# Nanobody replacements at a thioredoxin interface

The target was thioredoxin from Bacteroidales.

Target sequence: MPVIHLSEKEFSEKVVNIETISSQWKYKGDKPALIDFFATWCGPCKALSPILEELAEEYKDRIYIYKIDVDKEEKLSEIFGIRTVPTLLFSPLKGDPYMTSGVIPKHELKKKIEEILLK

Starting nanobody, numbered sequentially along the chain: QVQLQESGGGLVQPGGSLRLSCAASGFNIRFSLMSWVRQAPGKGLEVVSDIYMASDLTYYADSVRGRFTISRDNAKNTLYLQMNSLKPEDTAVYYCAKTRGRKHDASFAYRGPGTQVTVSS

Folding the sequences together gives this model.
């Protein structure tokens, strides 16, 4: 499955119900997810995009990789407090999500995927 | 019902320290972006610091980086701001806030009544 852009509605359907998020993180997907909050004007986001496409192919049957345009999805940006882009959200099958921001090298991103999403 | 209550403000001399607390109820702070924002006299709101859900990821405004530390105690549902090396410029009402807008947008959905910090020279 390639990298998929999510709307607010699709996020609520595929990831978590945004109306209950402050009470609990109850992930809905059947595989763990990596979610990239980006903006089209963001140079570091453009540098990250091909890395995410490579990882989507490398992990295609094991994780989902989603992207969210922070300018188009204002409510999601508000809920997650996205102040800088890129910001990455890791949602394992079970347990709490993990967020980090900024560009990290591909090998460090794979390490976080293995440790947080696939362990 | 979301409620936030700040405490720990006061009068302190330059170079001094204060620790602010924010008691939260009606939601779980561990699943929320939490922020400290301040409003100096005659100024708009400034985001001082953020702490992201379920992570150690934090943000600090340039004016406070290295002097202030945000933290939370999830068991007590309480947010903290440790303020060291205080300067007269840090004089403001400090608010605990839940939910933040995009980068460069200081808007928020919920905040407490605030606590006054006064740093006198």
């Amino acid at each position: 499955m390639p990298v998929i852009h999510l709307s607010e509605k699709e996020f609520s359907e595929k990831v978590v119900n945004i109306e209950t998020i402050s009470s609990q993180w109850k992930y809905k997907g059947d595989k763990p997810a990596l979610i990239d909050f980006f903006a089209t004007w963001c140079g570091p986001c453009k540098a990250l995009s091909p890395i995410l496409e490579e990882l989507a192919e490398e992990y295609k049957d094991r994780i989902y990789i989603y992207k969210i345009d922070v300018d188009k999805e204002e409510k999601l940006s508000e809920i997650f407090g996205i102040r800088t882009v890129p910001t990455l959200l890791f949602s394992p099958l079970k347990g709490d999500p993990y967020m980090t921001s900024g560009v990290i090298p591909k090998h460090e991103l794979k390490k976080k995927i293995e440790e947080i999403l696939l362990k | 019902q979301v409620q936030l209550q700040e405490s720990g403000g006061g009068l302190v001399q330059p170079g001094g320290s204060l620790r602010l607390s924010c008691a939260a109820s009606g939601f779980n702070i561990r699943f929320s972006l939490m922020s400290w924002v301040r409003q100096a006299p005659g100024k708009g709101l400034e985001v001082v610091s953020d702490i992201y859900m379920a992570s150690d990821l934090t943000y600090y405004a340039d004016s406070v980086r290295g002097r202030f530390t945000i933290s939370r105690d999830n068991a007590k549902n309480t947010l903290y701001l440790q303020m060291n090396s205080l300067k007269p410029e840090d004089t403001a009402v400090y608010y605990c806030a839940k939910t933040r807008g995009r980068k460069h947008d200081a808007s928020f959905a919920y905040r407490g009544p605030g606590t006054q910090v006064t740093v006198s020279s």

All structures and binding outcomes were computed predictions, and none was measured experimentally.

## The CDR1 and CDR3 loops

The F31H design's engagement with the target likely faded relative to the starting nanobody, which served as the first reference. This CDR1 replacement exchanged a hydrophobic ring for a smaller, more polar one. Neither design could be placed reliably on the target, so contacts did not explain the decline.

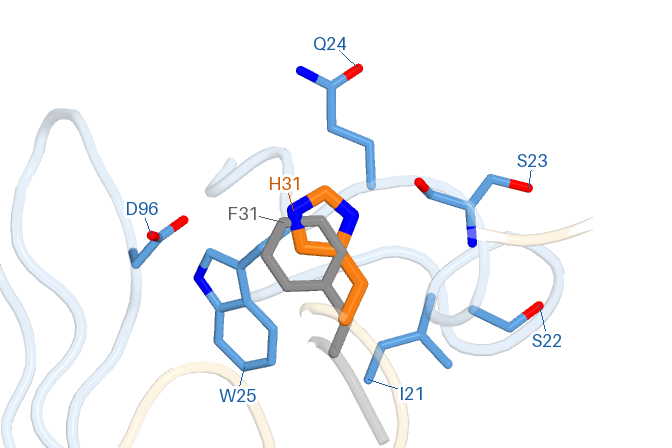
F31H near target I21 to W25 and D96, with the old side chain gray, the new one orange and target residues blue. Each close-up shows one of several predicted models, with close polar atoms joined by dashes; only those that persist from model to model count as bonds in the text.

Under K98H, predicted affinity held about steady. A flexible, positively charged CDR3 side chain became a mostly neutral ring, but the binding geometry remained uncertain. The reference kept K98.

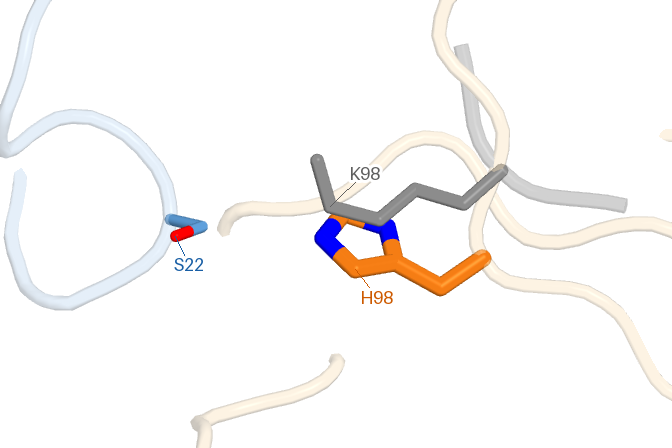
K98H near target S22.

For this binder, R102H was roughly binding-neutral in the prediction. Removing this other CDR3 charge likewise produced no dependable interface, and the replacement was not retained.

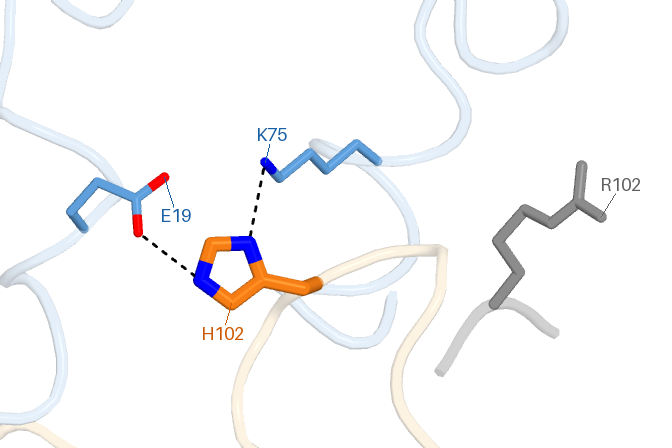
R102H near target E19 and K75, with the old binder laid onto the new pose.

Judged against the reference, G101S conferred no clear change in predicted binding. Serine added a hydroxyl and restricted the CDR3 backbone more than glycine, but the placement stayed unresolved and G101 was kept.

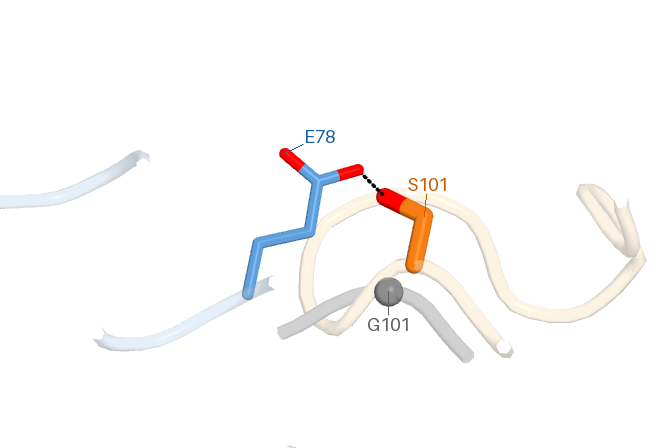
G101S near target E78, with the old binder laid onto the new pose.

For T99P, the result was likely better binding. The nanobody now had a defined position on the target, although P99 in CDR3 only grazed target E78 and R83. Because proline restricts backbone rotation, the benefit plausibly came from shaping the loop more than from direct contact. This design became the reference.

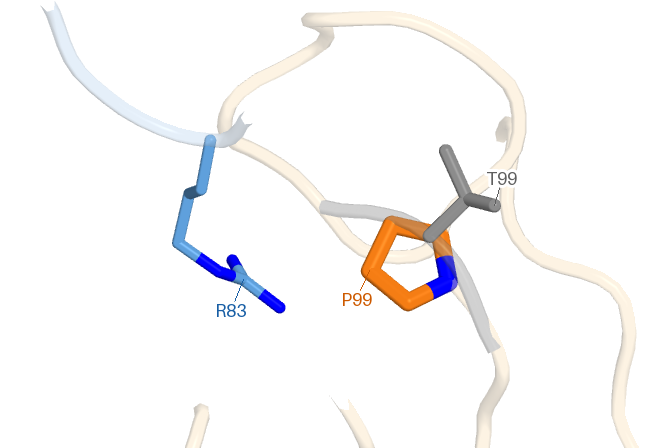
T99P near target R83, with the old binder laid onto the new pose.

## The surface around target D96 to M99

The R30P+S55E design's engagement likely fell sharply. In the reference, R30 in CDR1 formed a salt bridge with target D96 and a hydrogen bond to the backbone of target S23, while S55 in CDR2 lay against target Y98. Proline could supply neither arginine interaction, and glutamate added bulk and charge. Either could explain why the design had no reliable placement, and both were dropped.

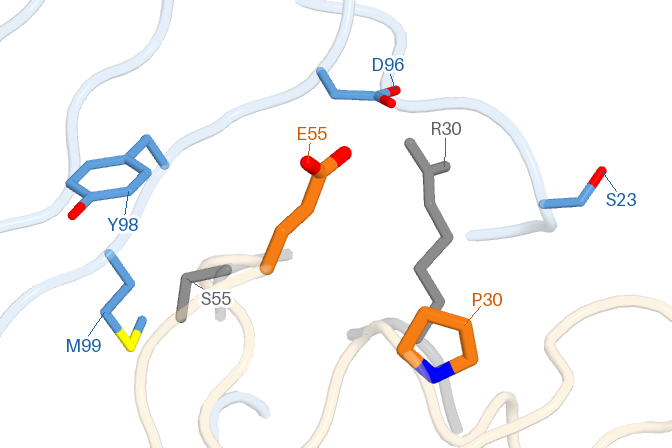
R30P+S55E near target S23, D96, Y98 and M99, with the variant laid onto the earlier design's pose.

Under M53A, predicted affinity went down. M53 in CDR2 had rested against target F80, P97 and M99, whereas the alanine design lacked a dependable pose. A methyl group was probably too short to fill this hydrophobic patch, and M53 was kept.

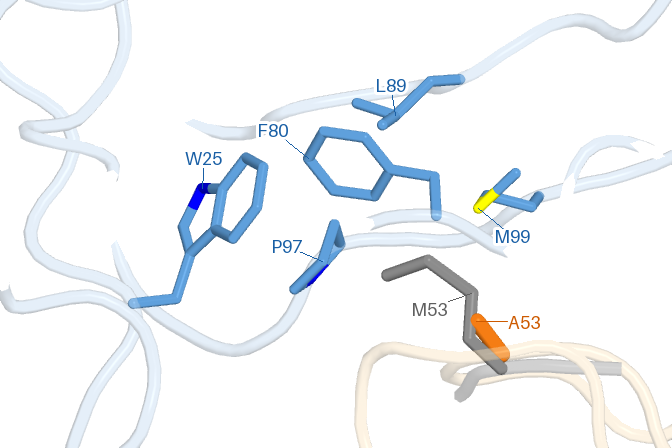
M53A near target W25, F80, L89, P97 and M99.

## CDR3 and the neighboring loops

D105P was predicted to be about binding-neutral. Neither aspartate nor proline at this CDR3 position made lasting contact with the target. Elsewhere, binder R102 gained packing and a hydrogen bond to the backbone of target R83, and binder K103 met target E74. These additions brought no clear benefit, and the reference stood.

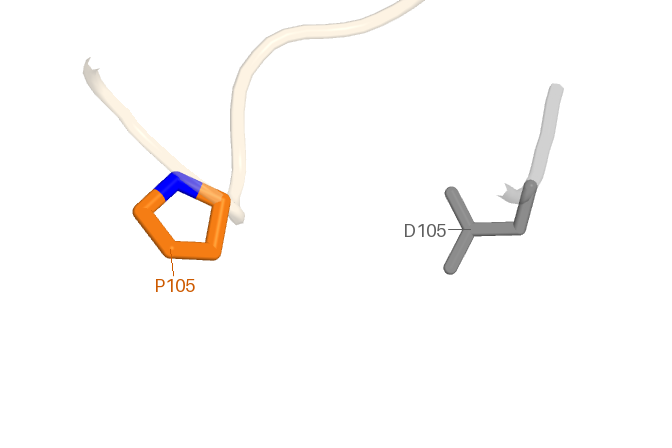
D105P, with the old binder laid onto the new pose and no target residue close enough to draw.

Relative to the reference, P99E+K103Q conferred diminished predicted binding. Binder P99 had touched the target only lightly and K103 had no persistent partner, yet the placement became uncertain. This was consistent with a loop-shaping role for proline, although K103Q could also have contributed. Neither replacement was kept.

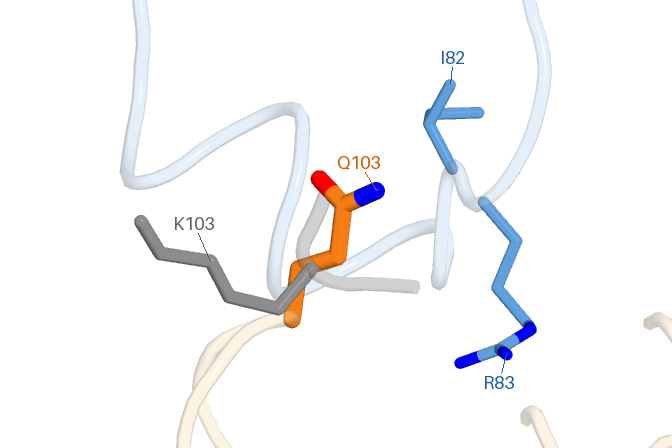
K103Q near target I82 and R83.

For L57E+R102P, the result was likely much better binding. In CDR2, L57 had leaned on target T100, whereas E57 hydrogen-bonded to target Y98 and T100 and lay against Y98. In CDR3, P102 gave up the arginine's salt bridge with target D71, kept contact with target V70 and I82, and added T84 and V85. A carboxylate plausibly suited the two hydroxyl-bearing residues, and a compact ring the largely nonpolar patch, but their contributions were not separated.

Elsewhere, binder Y52 gained a hydrogen bond to target S101, binder K98 gained one to the backbone of target I79, and binder P99 met target G81. Binder F31 lost contact with target P97. Both replacements entered the reference.

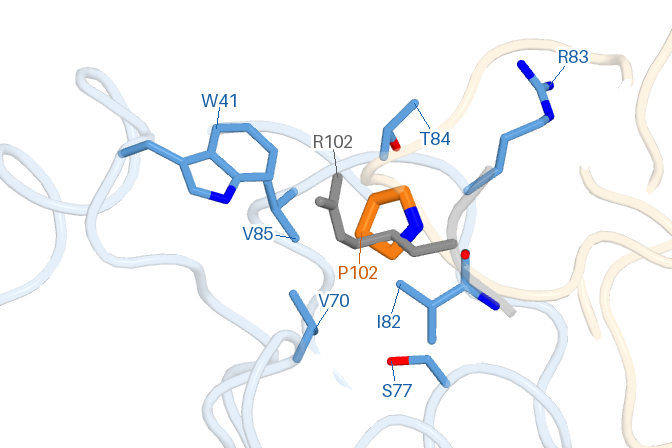
R102P near target W41, V70, S77 and I82 to V85.

The F31T+Y52K design's engagement likely weakened greatly. Binder F31 had nestled against target I21, S23, Q24 and W25, and binder Y52 had contacted and hydrogen-bonded to target S101. With a small polar residue and a flexible cation in their places, no reliable complex emerged. Lost aromatic packing at either site was a possible cause, and both rings were retained.

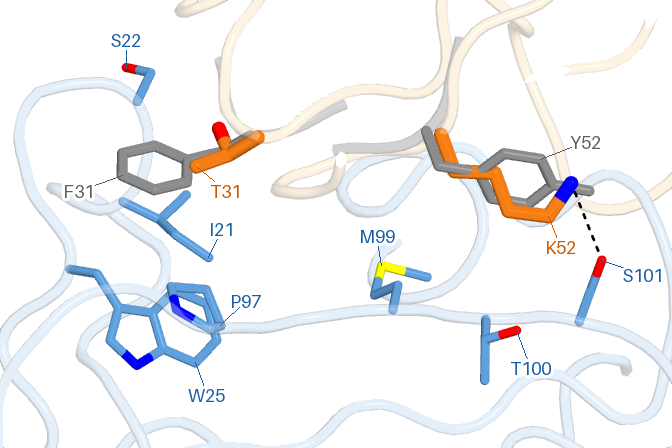
F31T+Y52K near target I21, S22, W25, P97 and M99 to S101.

Under D50G+R100E, predicted affinity dropped steeply. D50 in CDR2 had formed a salt bridge with target R83, while R100 in CDR3 had only brushed target S77, E78 and I82. Glycine removed the bridging carboxylate, and glutamate reversed a charge near the acidic E78. Either change may have caused the loss of a defined pose, and the pair was discarded.

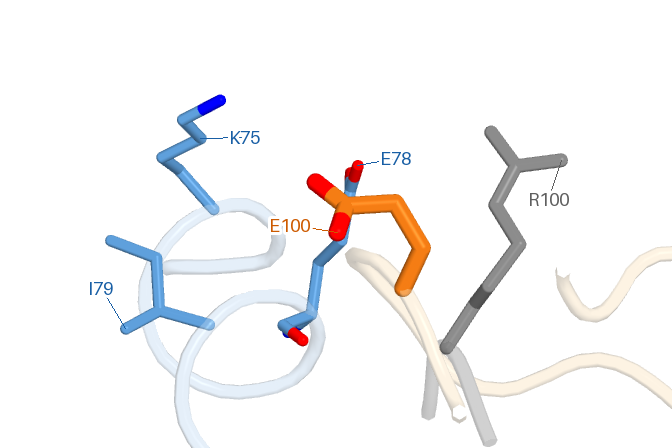
R100E near target K75, E78 and I79, with the variant laid onto the earlier design's pose.

## Packing around target F80 and P97

For this binder, A54L hindered predicted binding. A54 in CDR2 had contacted target P97, and leucine extended that contact to target D96, while binder L33 lost its packing against target G81. The larger nonpolar group may have fitted poorly beside the charged aspartate. The reference kept alanine.

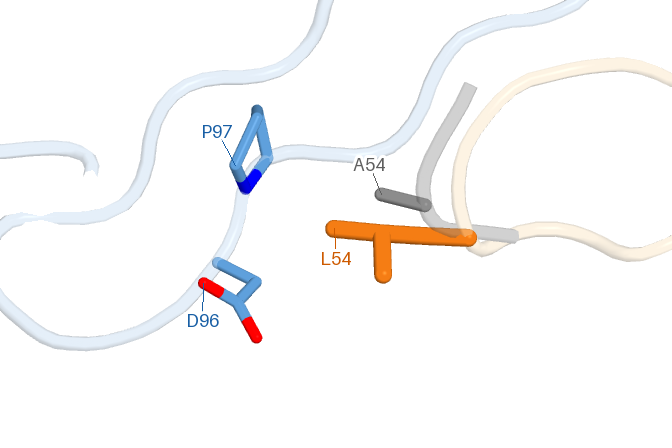
A54L near target D96 and P97.

Compared with the reference, M53L+P102R conferred greatly diminished predicted binding. Binder M53 had reached target W25, F80, P97 and M99, but the branched leucine retained only F80 and M99. Binder R102 regained the salt bridge with target D71 and touched target W41, at the cost of proline's packing against target V70, I82, T84 and V85.

The backbone hydrogen bond between binder G101 and target I82 also disappeared, as did contact between binder F31 and target S23. New contacts from binder N28 to target S22 and binder S35 to target R83 evidently did not compensate. Poorer hydrophobic fit at either replaced position could explain the decline, and neither replacement was kept.

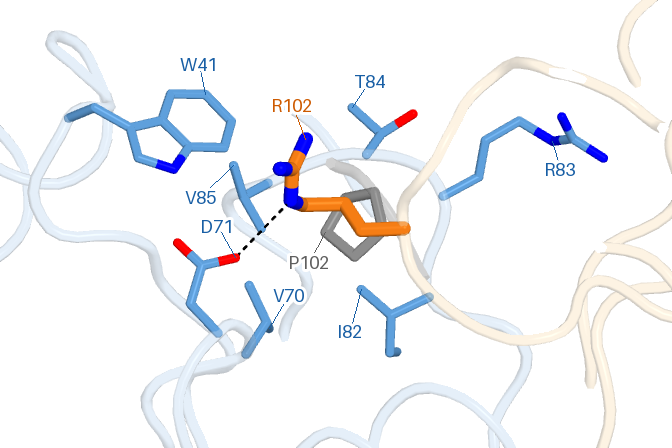
P102R near target W41, V70, D71 and I82 to V85.

For L33G, the result was likely much better binding. This CDR1 position retained its backbone hydrogen bond with target F80 but no longer rested on target G81. Binder N28 and D50 gained packing against target S22 and R83, respectively, while binder Y52 lost its hydrogen bond to target S101. Removing the side chain may have let the surrounding surfaces settle closer together. G33 was carried into the reference.

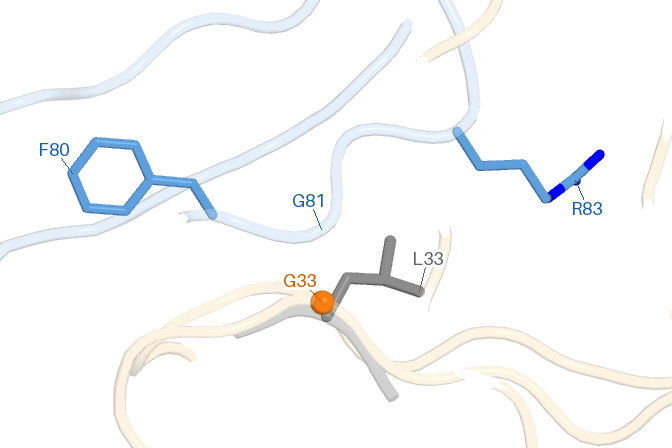
L33G near target F80, G81 and R83.

When A54L was introduced into this new reference, engagement likely faded again. Leucine once more added target D96 to the existing P97 contact, and binder F31 gained contact with target I21. The added contacts did not explain the decline, but its recurrence suggested that this position suited a small side chain. A54 was retained.

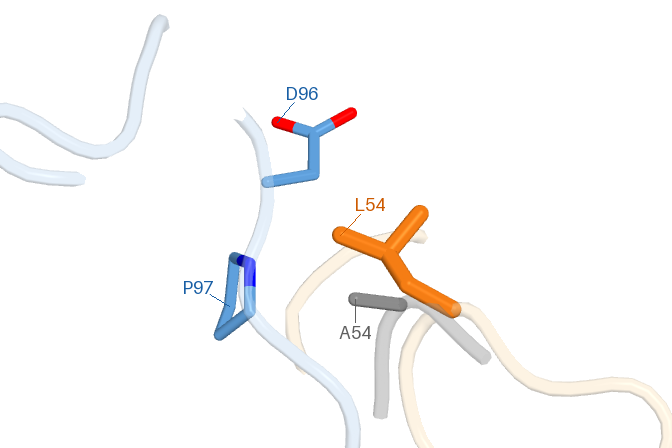
A54L in the G33 background, near target D96 and P97.

## The assembled interface

The best design was L33G+L57E+T99P+R102P. It had a confidently modelled interface and was predicted to bind far better than the starting nanobody.

Final sequence: QVQLQESGGGLVQPGGSLRLSCAASGFNIRFSGMSWVRQAPGKGLEVVSDIYMASDETYYADSVRGRFTISRDNAKNTLYLQMNSLKPEDTAVYYCAKPRGPKHDASFAYRGPGTQVTVSS

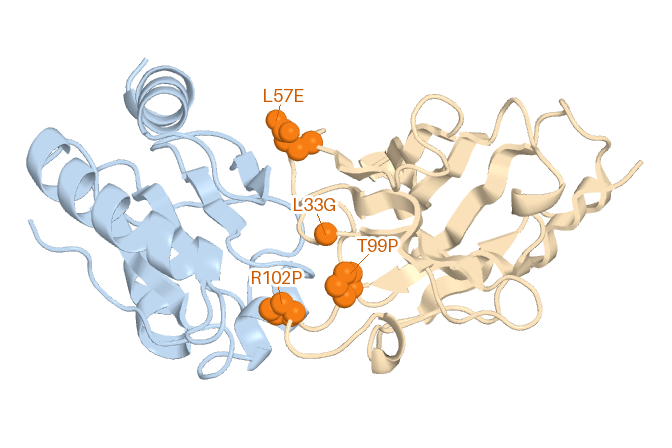
The final complex, with the target pale blue, the binder pale orange and side chains that differ from the start as orange spheres.

The predictions favored a binder that covered two largely nonpolar patches. A long, flexible M53 reached target W25, F80, L89, P97 and M99, while a compact P102 met target W41, V70, T84 and V85. Aromatic binder residues added packing, F31 against target Q24 and W25 and Y52 against target M99 and S101. Glycine was favored at binder position 33 and proline at 99, probably for close approach and loop shape. Binder G33 and G101 formed backbone hydrogen bonds with target F80 and I82.

The favored polar contacts included salt bridges from binder R30 to target D96 and from binder D50 to target R83. Binder E57 hydrogen-bonded to target Y98, and binder K98 to the backbone of target E78 and I79.

The predictions argued most directly against leucine-sized bulk at binder positions 33 and 54 and against shortening M53 to alanine. They also disfavored designs that lost either salt bridge, the two aromatic rings or either CDR3 proline, although those losses were tested in paired replacements.